The starting design was a 65-residue minibinder that laid its first helix and the face of its sheet against precorrin-2 dehydrogenase from Aerococcaceae.

Target sequence, possibly one domain of the enzyme: MYPILLDLTNRPILVVGGGKVASRKINQLLENNAKVTVISPYLSQEINKKQINWICKTYQPSDSLGYDLIFACTDNETLNEEIYNKSNSGQFVNNASNKHKSDFYNMKVIKSGDYLFSVSSLGENYKHTKRIGNNLKKWLDKNLTELLK

Starting binder: MYDGFVEISEDEFEKFVSEHIDEFGSVSVQRSENYILVSHYDKDGNIKFIYEDVDDVVRYYIPKQ

Folding the sequences together gives this model.
Amino acid sequence: MYPILLDLTNRPILVVGGGKVASRKINQLLENNAKVTVISPYLSQEINKKQINWICKTYQPSDSLGYDLIFACTDNETLNEEIYNKSNSGQFVNNASNKHKSDFYNMKVIKSGDYLFSVSSLGENYKHTKRIGNNLKKWLDKNLTELLK
Amino acid sequence: MYDGFVEISEDEFEKFVSEHIDEFGSVSVQRSENYILVSHYDKDGNIKFIYEDVDDVVRYYIPKQ
Repeated sequence: MYPILLDLTNRPILVVGGGKVASRKINQLLENNAKVTVISPYLSQEINKKQINWICKTYQPSDSLGYDLIFACTDNETLNEEIYNKSNSGQFVNNASNKHKSDFYNMKVIKSGDYLFSVSSLGENYKHTKRIGNNLKKWLDKNLTELLK
Repeated sequence: MYDGFVEISEDEFEKFVSEHIDEFGSVSVQRSENYILVSHYDKDGNIKFIYEDVDDVVRYYIPKQ
């Protein structure tokens, strides 16, 4: 795994799925100035339709064409895996149902002062990553200046 | 209200759509300034579910069983 910081400005981003799992990914993307297209036959009430490009339909494999990042966020694990398996070599897919069938996944990100810190268990220990991140945040908010000395 | 349909919660609707996604054929979308009506049809032309948004109030409907 290779950790990167990615600028999403002007990147074509697809989210497949409109339920609660998708709503969390969509909101994170929008907070980072992404232009988000959503393909789903419906939308959760947690999704602000005015902030996305909603294509109201069921996903078909040709719908992935033209996107750099794809988030497969449906409740159907088989469909999410199909989205991953049928992606092109220039596309990066996050399969929300299976990290082993994903080209990337998010790290726990902590902001303290002007710095970003990230924590990952490489997808193996979600609860430990959350606990480490929270404790690190608390320590950094008190001690960041000491690290600069 | 839609004859032959019942309103259900979002959680129930999400589960219903997930369980029936292979049965969906086509979609009809009606839009105006404050209204969105989405009707999803099966391969036989019967409506399988309705998504309705009126003045930002979203409702989900499925056929009565």

Every structure and outcome described here was computed, and nothing about binding was measured.

The binder's helix ran along target loops, with E10 near target S44 and Q45, and with F13, E14 and V17 gathered around target Y42. Its sheet covered target P41 through Q45 and extended to target K49, W54 and C56. Each variant was made by editing the running best binder, at first the starting design, and was compared with it.

The first edit, E10→G, removed a helix glutamate that hydrogen-bonded to target S44 and Q45. The variant ranked worse. It could not be placed reliably on the target, so no new contacts could be read. Glycine has no side chain to make those bonds and tends to loosen a helix, and either effect may have contributed.

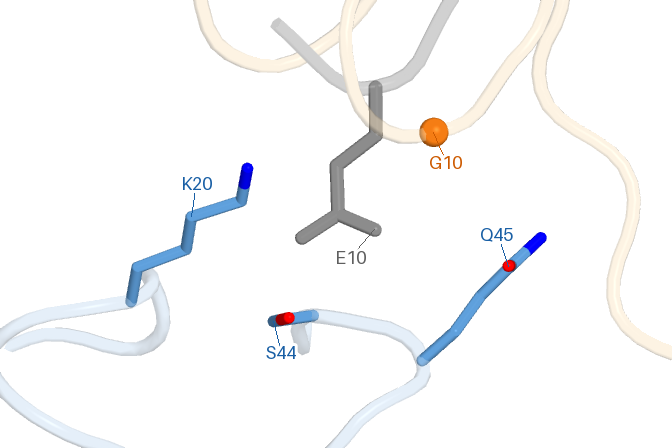
E10→G is shown near target K20, S44 and Q45, with old side chains gray, new ones orange and target residues blue. In every panel, a dashed line is a polar contact in that particular model; the text counts only contacts that most of the models share.

E10→Y, D11→Y and I21→V changed that same glutamate, an aspartate salt-bridged to target K20, and an isoleucine resting on target T58. This combination came out behind in the prediction, with no dependable pose. Trading two acidic contacts for bulky rings was a plausible cause.

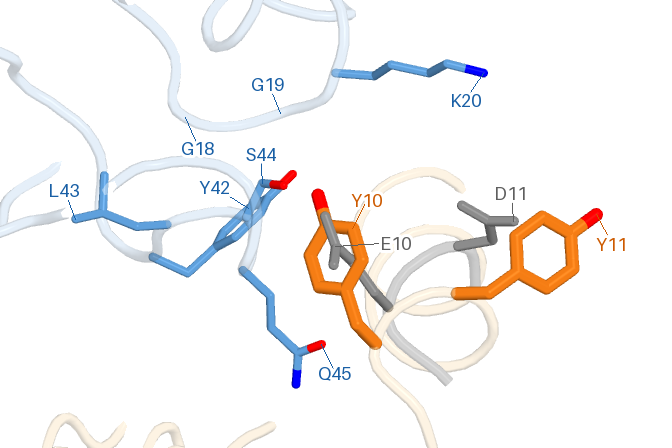
E10→Y and D11→Y are shown near target K20, Y42, S44 and Q45.

D11→T removed the charge paired with target K20, while Y60→A removed a fifth-strand tyrosine that lay against target Q45 and hydrogen-bonded to the backbone of target L43. The calculation disfavored the pair and left its placement uncertain. Either loss could have been responsible.

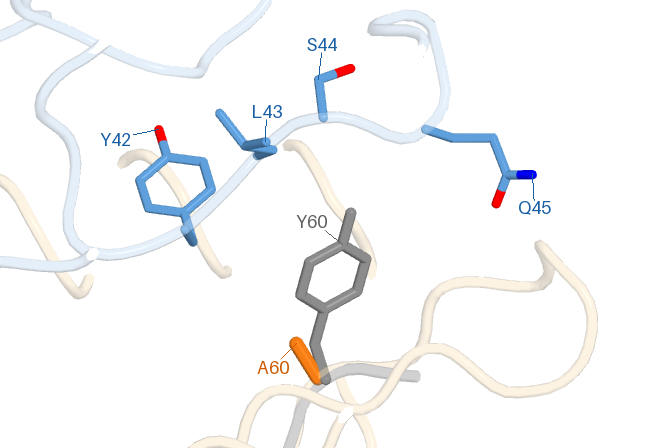
Y60→A is shown beside target Y42, L43, S44 and Q45.

E10→F replaced the partner of target S44 and Q45, and E14→S shortened a glutamate that hydrogen-bonded to target Y42 and the K20 backbone but sat near the negative target D75. Together they were predicted to be neutral. F10 lay against target G19, Y42 and S44, and S14 hydrogen-bonded to target Y42 and D75. Relief of charge repulsion may have offset the lost bonds. Neither edit was kept.

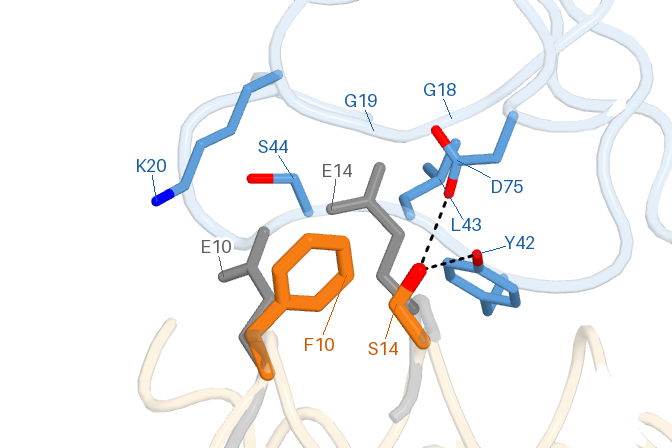
E10→F and E14→S are shown with target G19, Y42, S44 and D75.

In the sheet, R31→L altered an arginine that grazed target W54, and D53→Q neutralized an aspartate salt-bridged to target K49. The variant ranked far worse and had no convincing docked arrangement. An amide cannot replace an ion pair, which may have mattered, but the loss of the arginine could also have been costly.

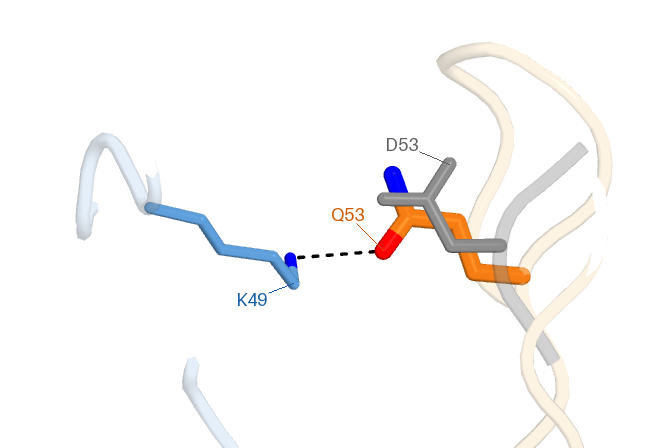
D53→Q is shown next to target K49.

F13→V and E14→H changed two helix residues touching target Y42, while H40→V removed a third-strand hydrogen bond to the backbone of target P41. The ranking stayed about the same, and the edits were not retained. V13 and H14 both still met target Y42, V40 only brushed target P41, and binder S18 gained bonds to target D75 and N76. Binder E10 and Y60 each lost a contact with target Q45, so gains and losses perhaps cancelled.

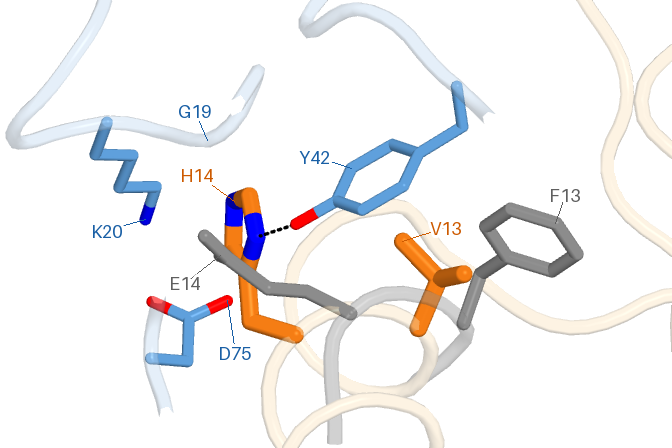
E14→H and F13→V are shown with target G19, K20, Y42 and D75.

V17→I enlarged a helix residue on target Y42, and H40→M and F49→K replaced two rings lying against target P41. The set was predicted to be strongly deleterious, and no reliable complex emerged. One suspect was the lysine, since a charge is costly to bury against a nonpolar proline.

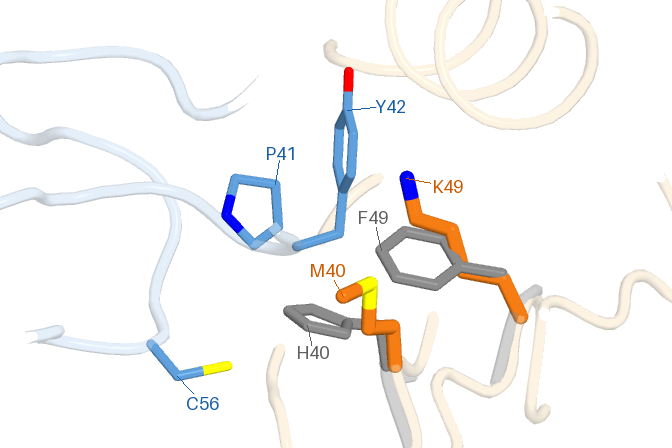
H40→M and F49→K are shown near target P41, Y42 and C56, with the variant overlaid on the earlier pose.

D11→Y, V17→Y and V38→W put aromatic rings at positions that had contacted target K20, Y42 and C56, respectively. This variant fell far behind in the prediction and lacked a well-defined pose. Large rings may have crowded spaces that suited valine, in addition to the cost of the salt bridge.

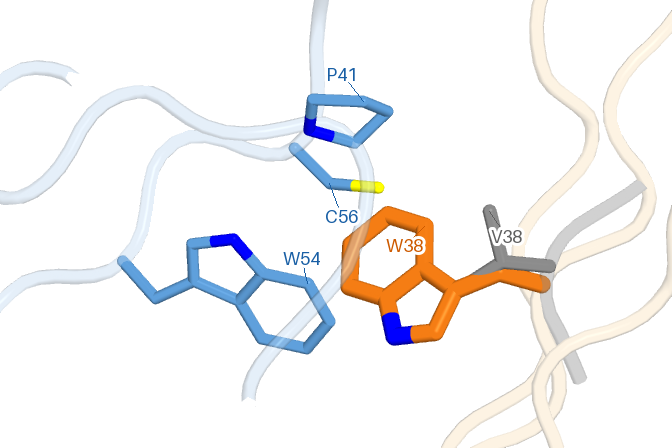
V38→W is shown with target P41, W54 and C56.

Three sheet edits came together in I36→R, Y51→E and Y60→F. I36 had touched target K49, Y51 had nestled among target Y42, L43 and W54 while hydrogen-bonding to that lysine, and Y60 had bonded to the target L43 backbone. The calculation strongly disfavored the variant and could not settle its position. Introducing charges into a largely nonpolar patch while removing both tyrosine hydroxyls probably disrupted the fit.

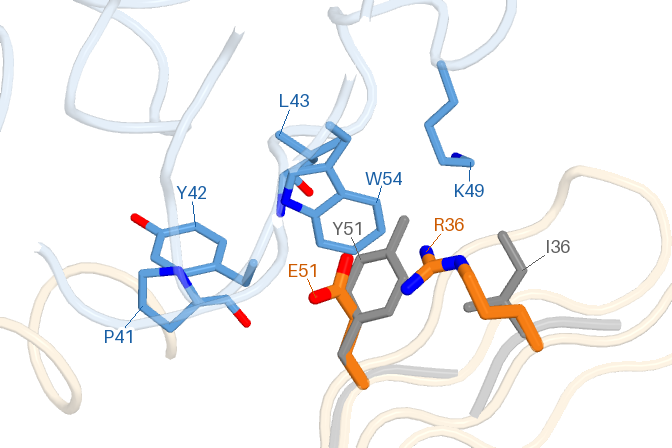
Y51→E and I36→R are shown near target Y42, L43, K49 and W54, with the variant overlaid on the earlier pose.

On its own, E14→A trimmed the helix glutamate that bonded to target Y42 and the K20 backbone and lay close to target D75. It ranked better and became the running best. A14 made only faint contact with target Y42 and D75, suggesting that repulsion between the two acids had cost more than the hydrogen bonds repaid. Serine and histidine had also removed this charge, but their companion edits may have masked a benefit. Alanine's preference for helices could have helped too.

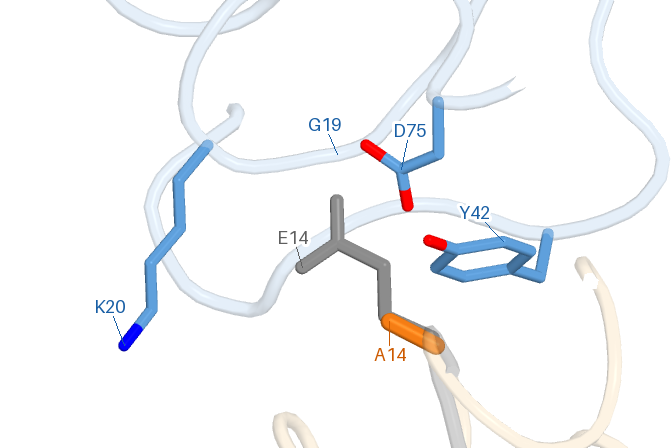
E14→A is shown with target G19, K20, Y42 and D75.

With A14 in place, F13→L changed a contact with target Y42, Y51→F deleted the hydroxyl bonded to target K49, and Y60→W replaced the tyrosine now bonded to the backbones of target L43 and Q45. The result ranked far worse, without a trustworthy pose. Both sheet positions remained aromatic, so the hydroxyls or the exact ring shape may have mattered.

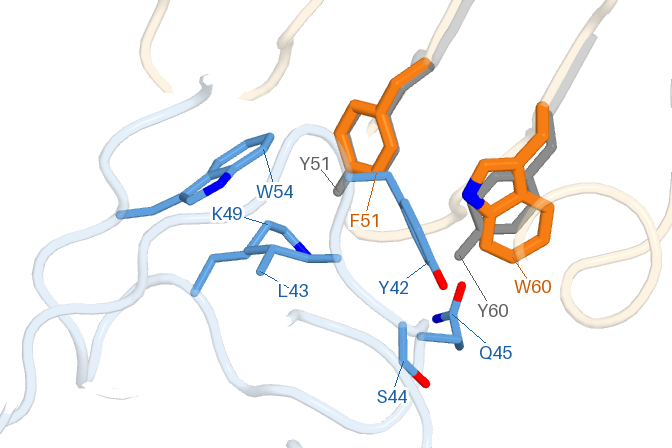
Y51→F and Y60→W are shown near target L43, Q45, K49 and W54.

E10→D shortened the acid bonded to target S44 and the Q45 backbone, and D11→E lengthened the one paired with target K20. The swap was predicted to be highly deleterious. Yet D10 kept the same interactions, and E11 kept the salt bridge while also leaning on target K20. The contacts did not explain this result.

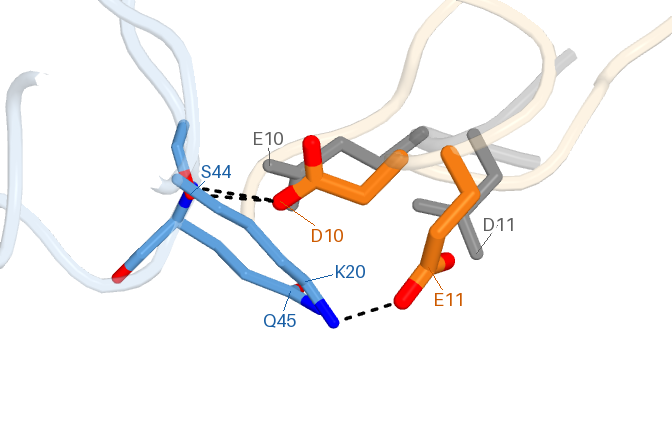
E10→D and D11→E are shown with target K20, S44 and Q45.

F13→L, at the helix contact with target Y42, was next paired with H40→Q, at the histidine bonded to the target P41 backbone. This variant came out ahead in the prediction, and both edits joined the running best. L13 stayed against target Y42, Q40 hydrogen-bonded to target T58, and binder S18 gained bonds to target D75 and N76. The new polar contacts plausibly helped, although neither edit was tested alone.

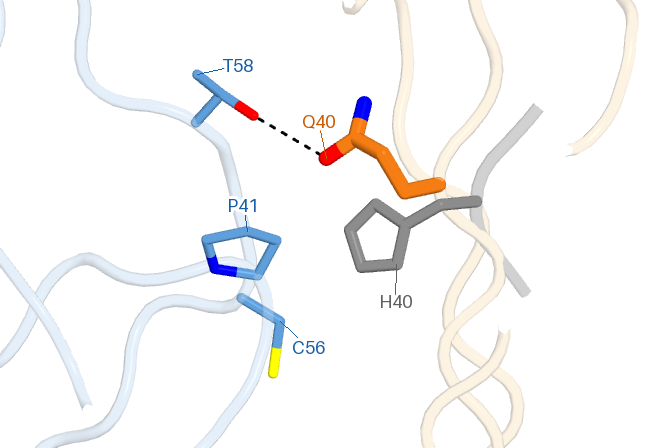
H40→Q is shown with target P41, C56 and T58.

E10→S shortened the partner of target S44 and Q45, while S18→P replaced the helix serine bonded to target N76 and the D75 backbone. The pair was heavily disfavored by the calculation. S10 and P18 touched target Q45 and D75, respectively, without hydrogen bonds. Binder Q40 and Y51 lost their bonds too, though binder D56 gained salt bridges to target K49 and K50. Those bridges apparently could not offset the losses, and proline may also have strained the helix.

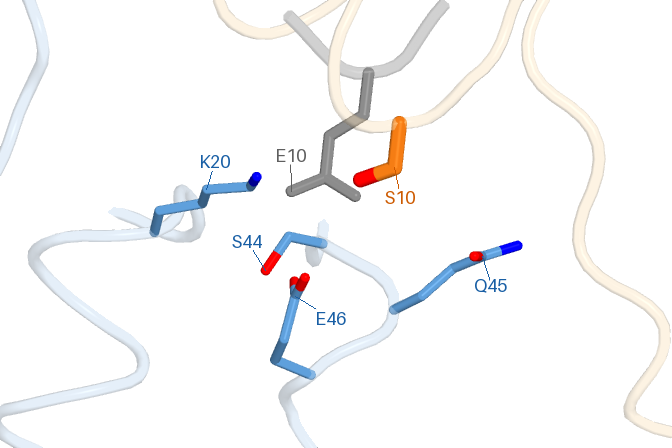
E10→S is shown near target K20, S44, Q45 and E46.

S18→N placed an amide at that serine's site beside target D75 and N76. It was accompanied by I36→V, at a third-strand contact with target K49 and W54, and V38→A, at one with target C56. The combination was predicted to be beneficial, and all three edits were carried forward. N18 lay against target D75 and N76 and hydrogen-bonded to the latter, V36 retained target W54, and A38 scarcely reached target C56. Binder I21 lost its packing with target N76. The amide may have fitted the loop better, or smaller side chains may have let the sheet settle.

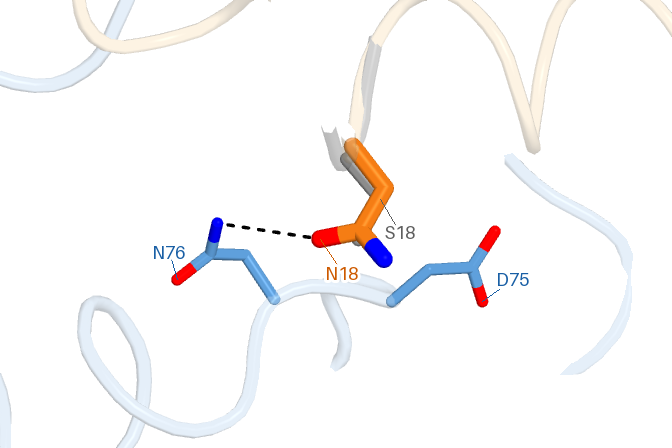
S18→N is shown beside target D75 and N76.

R31→E reversed the charge of the second-strand arginine that only skimmed target W54. This single edit ranked far worse and left the binder's placement unresolved. So slight a contact did not account for the drop, and the arginine may instead have served the binder's own fold or charge balance.

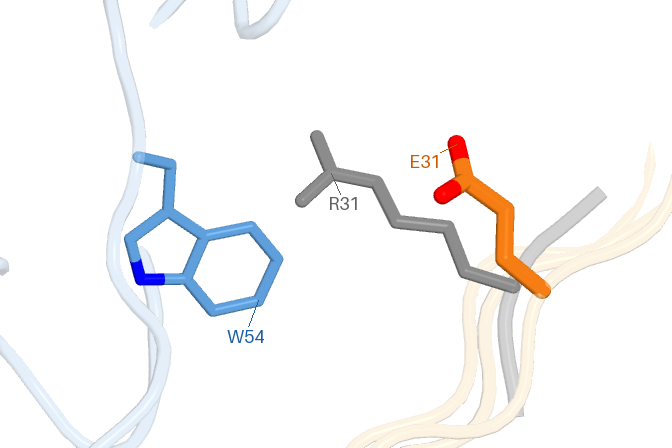
R31→E is shown near target W54, with the variant overlaid on the earlier pose.

I21→V and N34→M altered marginal contacts, the former with target T58, N76 and L79 and the latter, from a loop, with target K50. Alongside them, Y60→H replaced the tyrosine bonded to the target L43 and Q45 backbones. The variant came out far behind in the prediction, with no credible pose. Histidine may have been too short to reach those backbone groups.

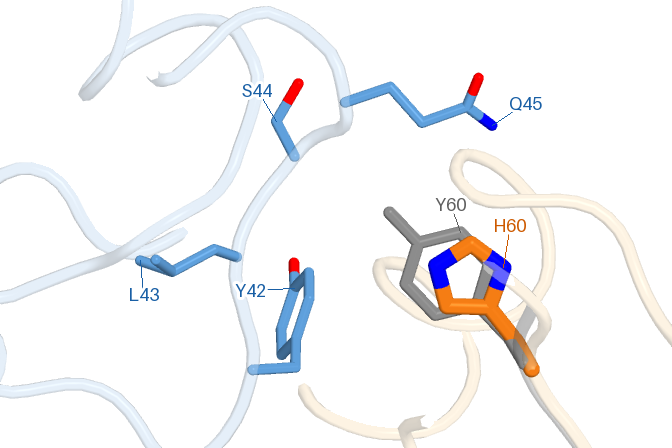
Y60→H is shown near target Y42, L43, S44 and Q45, with the variant overlaid on the earlier pose.

V36→L and A38→M enlarged the third-strand residues that touched target W54 and grazed target C56. The calculation strongly disfavored them. L36 shifted to target K49, and M38 met target W54 and C56. Elsewhere, binder I21 and F24 gained packing, while binder E10, N18 and V27 lost packing against target K20, N76 and K57, respectively. The added bulk probably nudged the binder into a less favorable position.

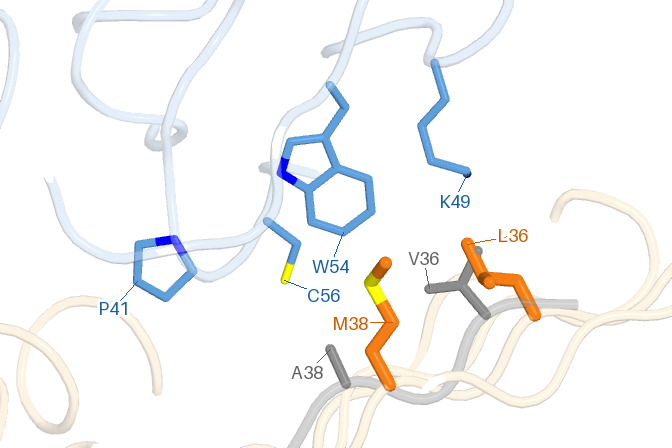
V36→L and A38→M are shown with target P41, K49, W54 and C56.

The best design overall carried F13→L, E14→A, S18→N, I36→V, V38→A and H40→Q. It ranked far better than the start, and its interface was predicted with confidence.

Final binder: MYDGFVEISEDELAKFVNEHIDEFGSVSVQRSENYVLASQYDKDGNIKFIYEDVDDVVRYYIPKQ

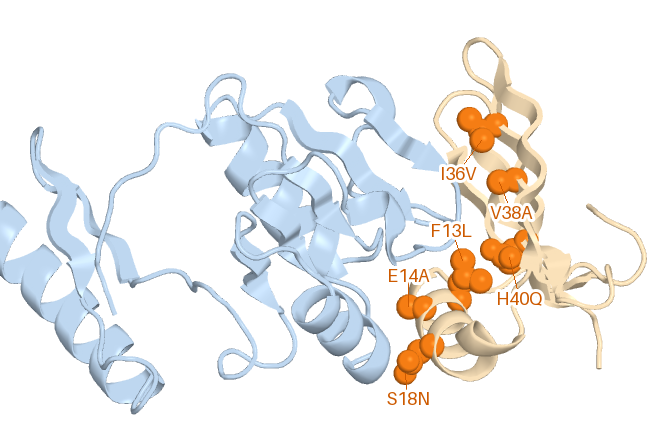
The final complex is shown with the target pale blue, the binder pale orange and the side chains that differ from the start as orange spheres.

Against this target, the predictions favored a nonpolar center, with binder L13, V17, F49 and Y51 around target Y42, and small side chains at binder positions 36 and 38 facing target W54 and C56. Around that center they favored the acids E10, for target S44 and Q45, and D11 and D53, for target K20 and K49. The binder amides N18 and Q40 supplied hydrogen bonds to target N76 and T58. Every variant that replaced binder Y51 or Y60 ranked lower, though always with other edits present, which argued for keeping both tyrosines. Binder R31 also appeared worth keeping despite its slight contact. The predictions disfavored an acid at binder position 14 beside target D75, as well as variants that put glycine or proline in the contact helix, charges in the nonpolar center, or extra bulk opposite target W54 and C56.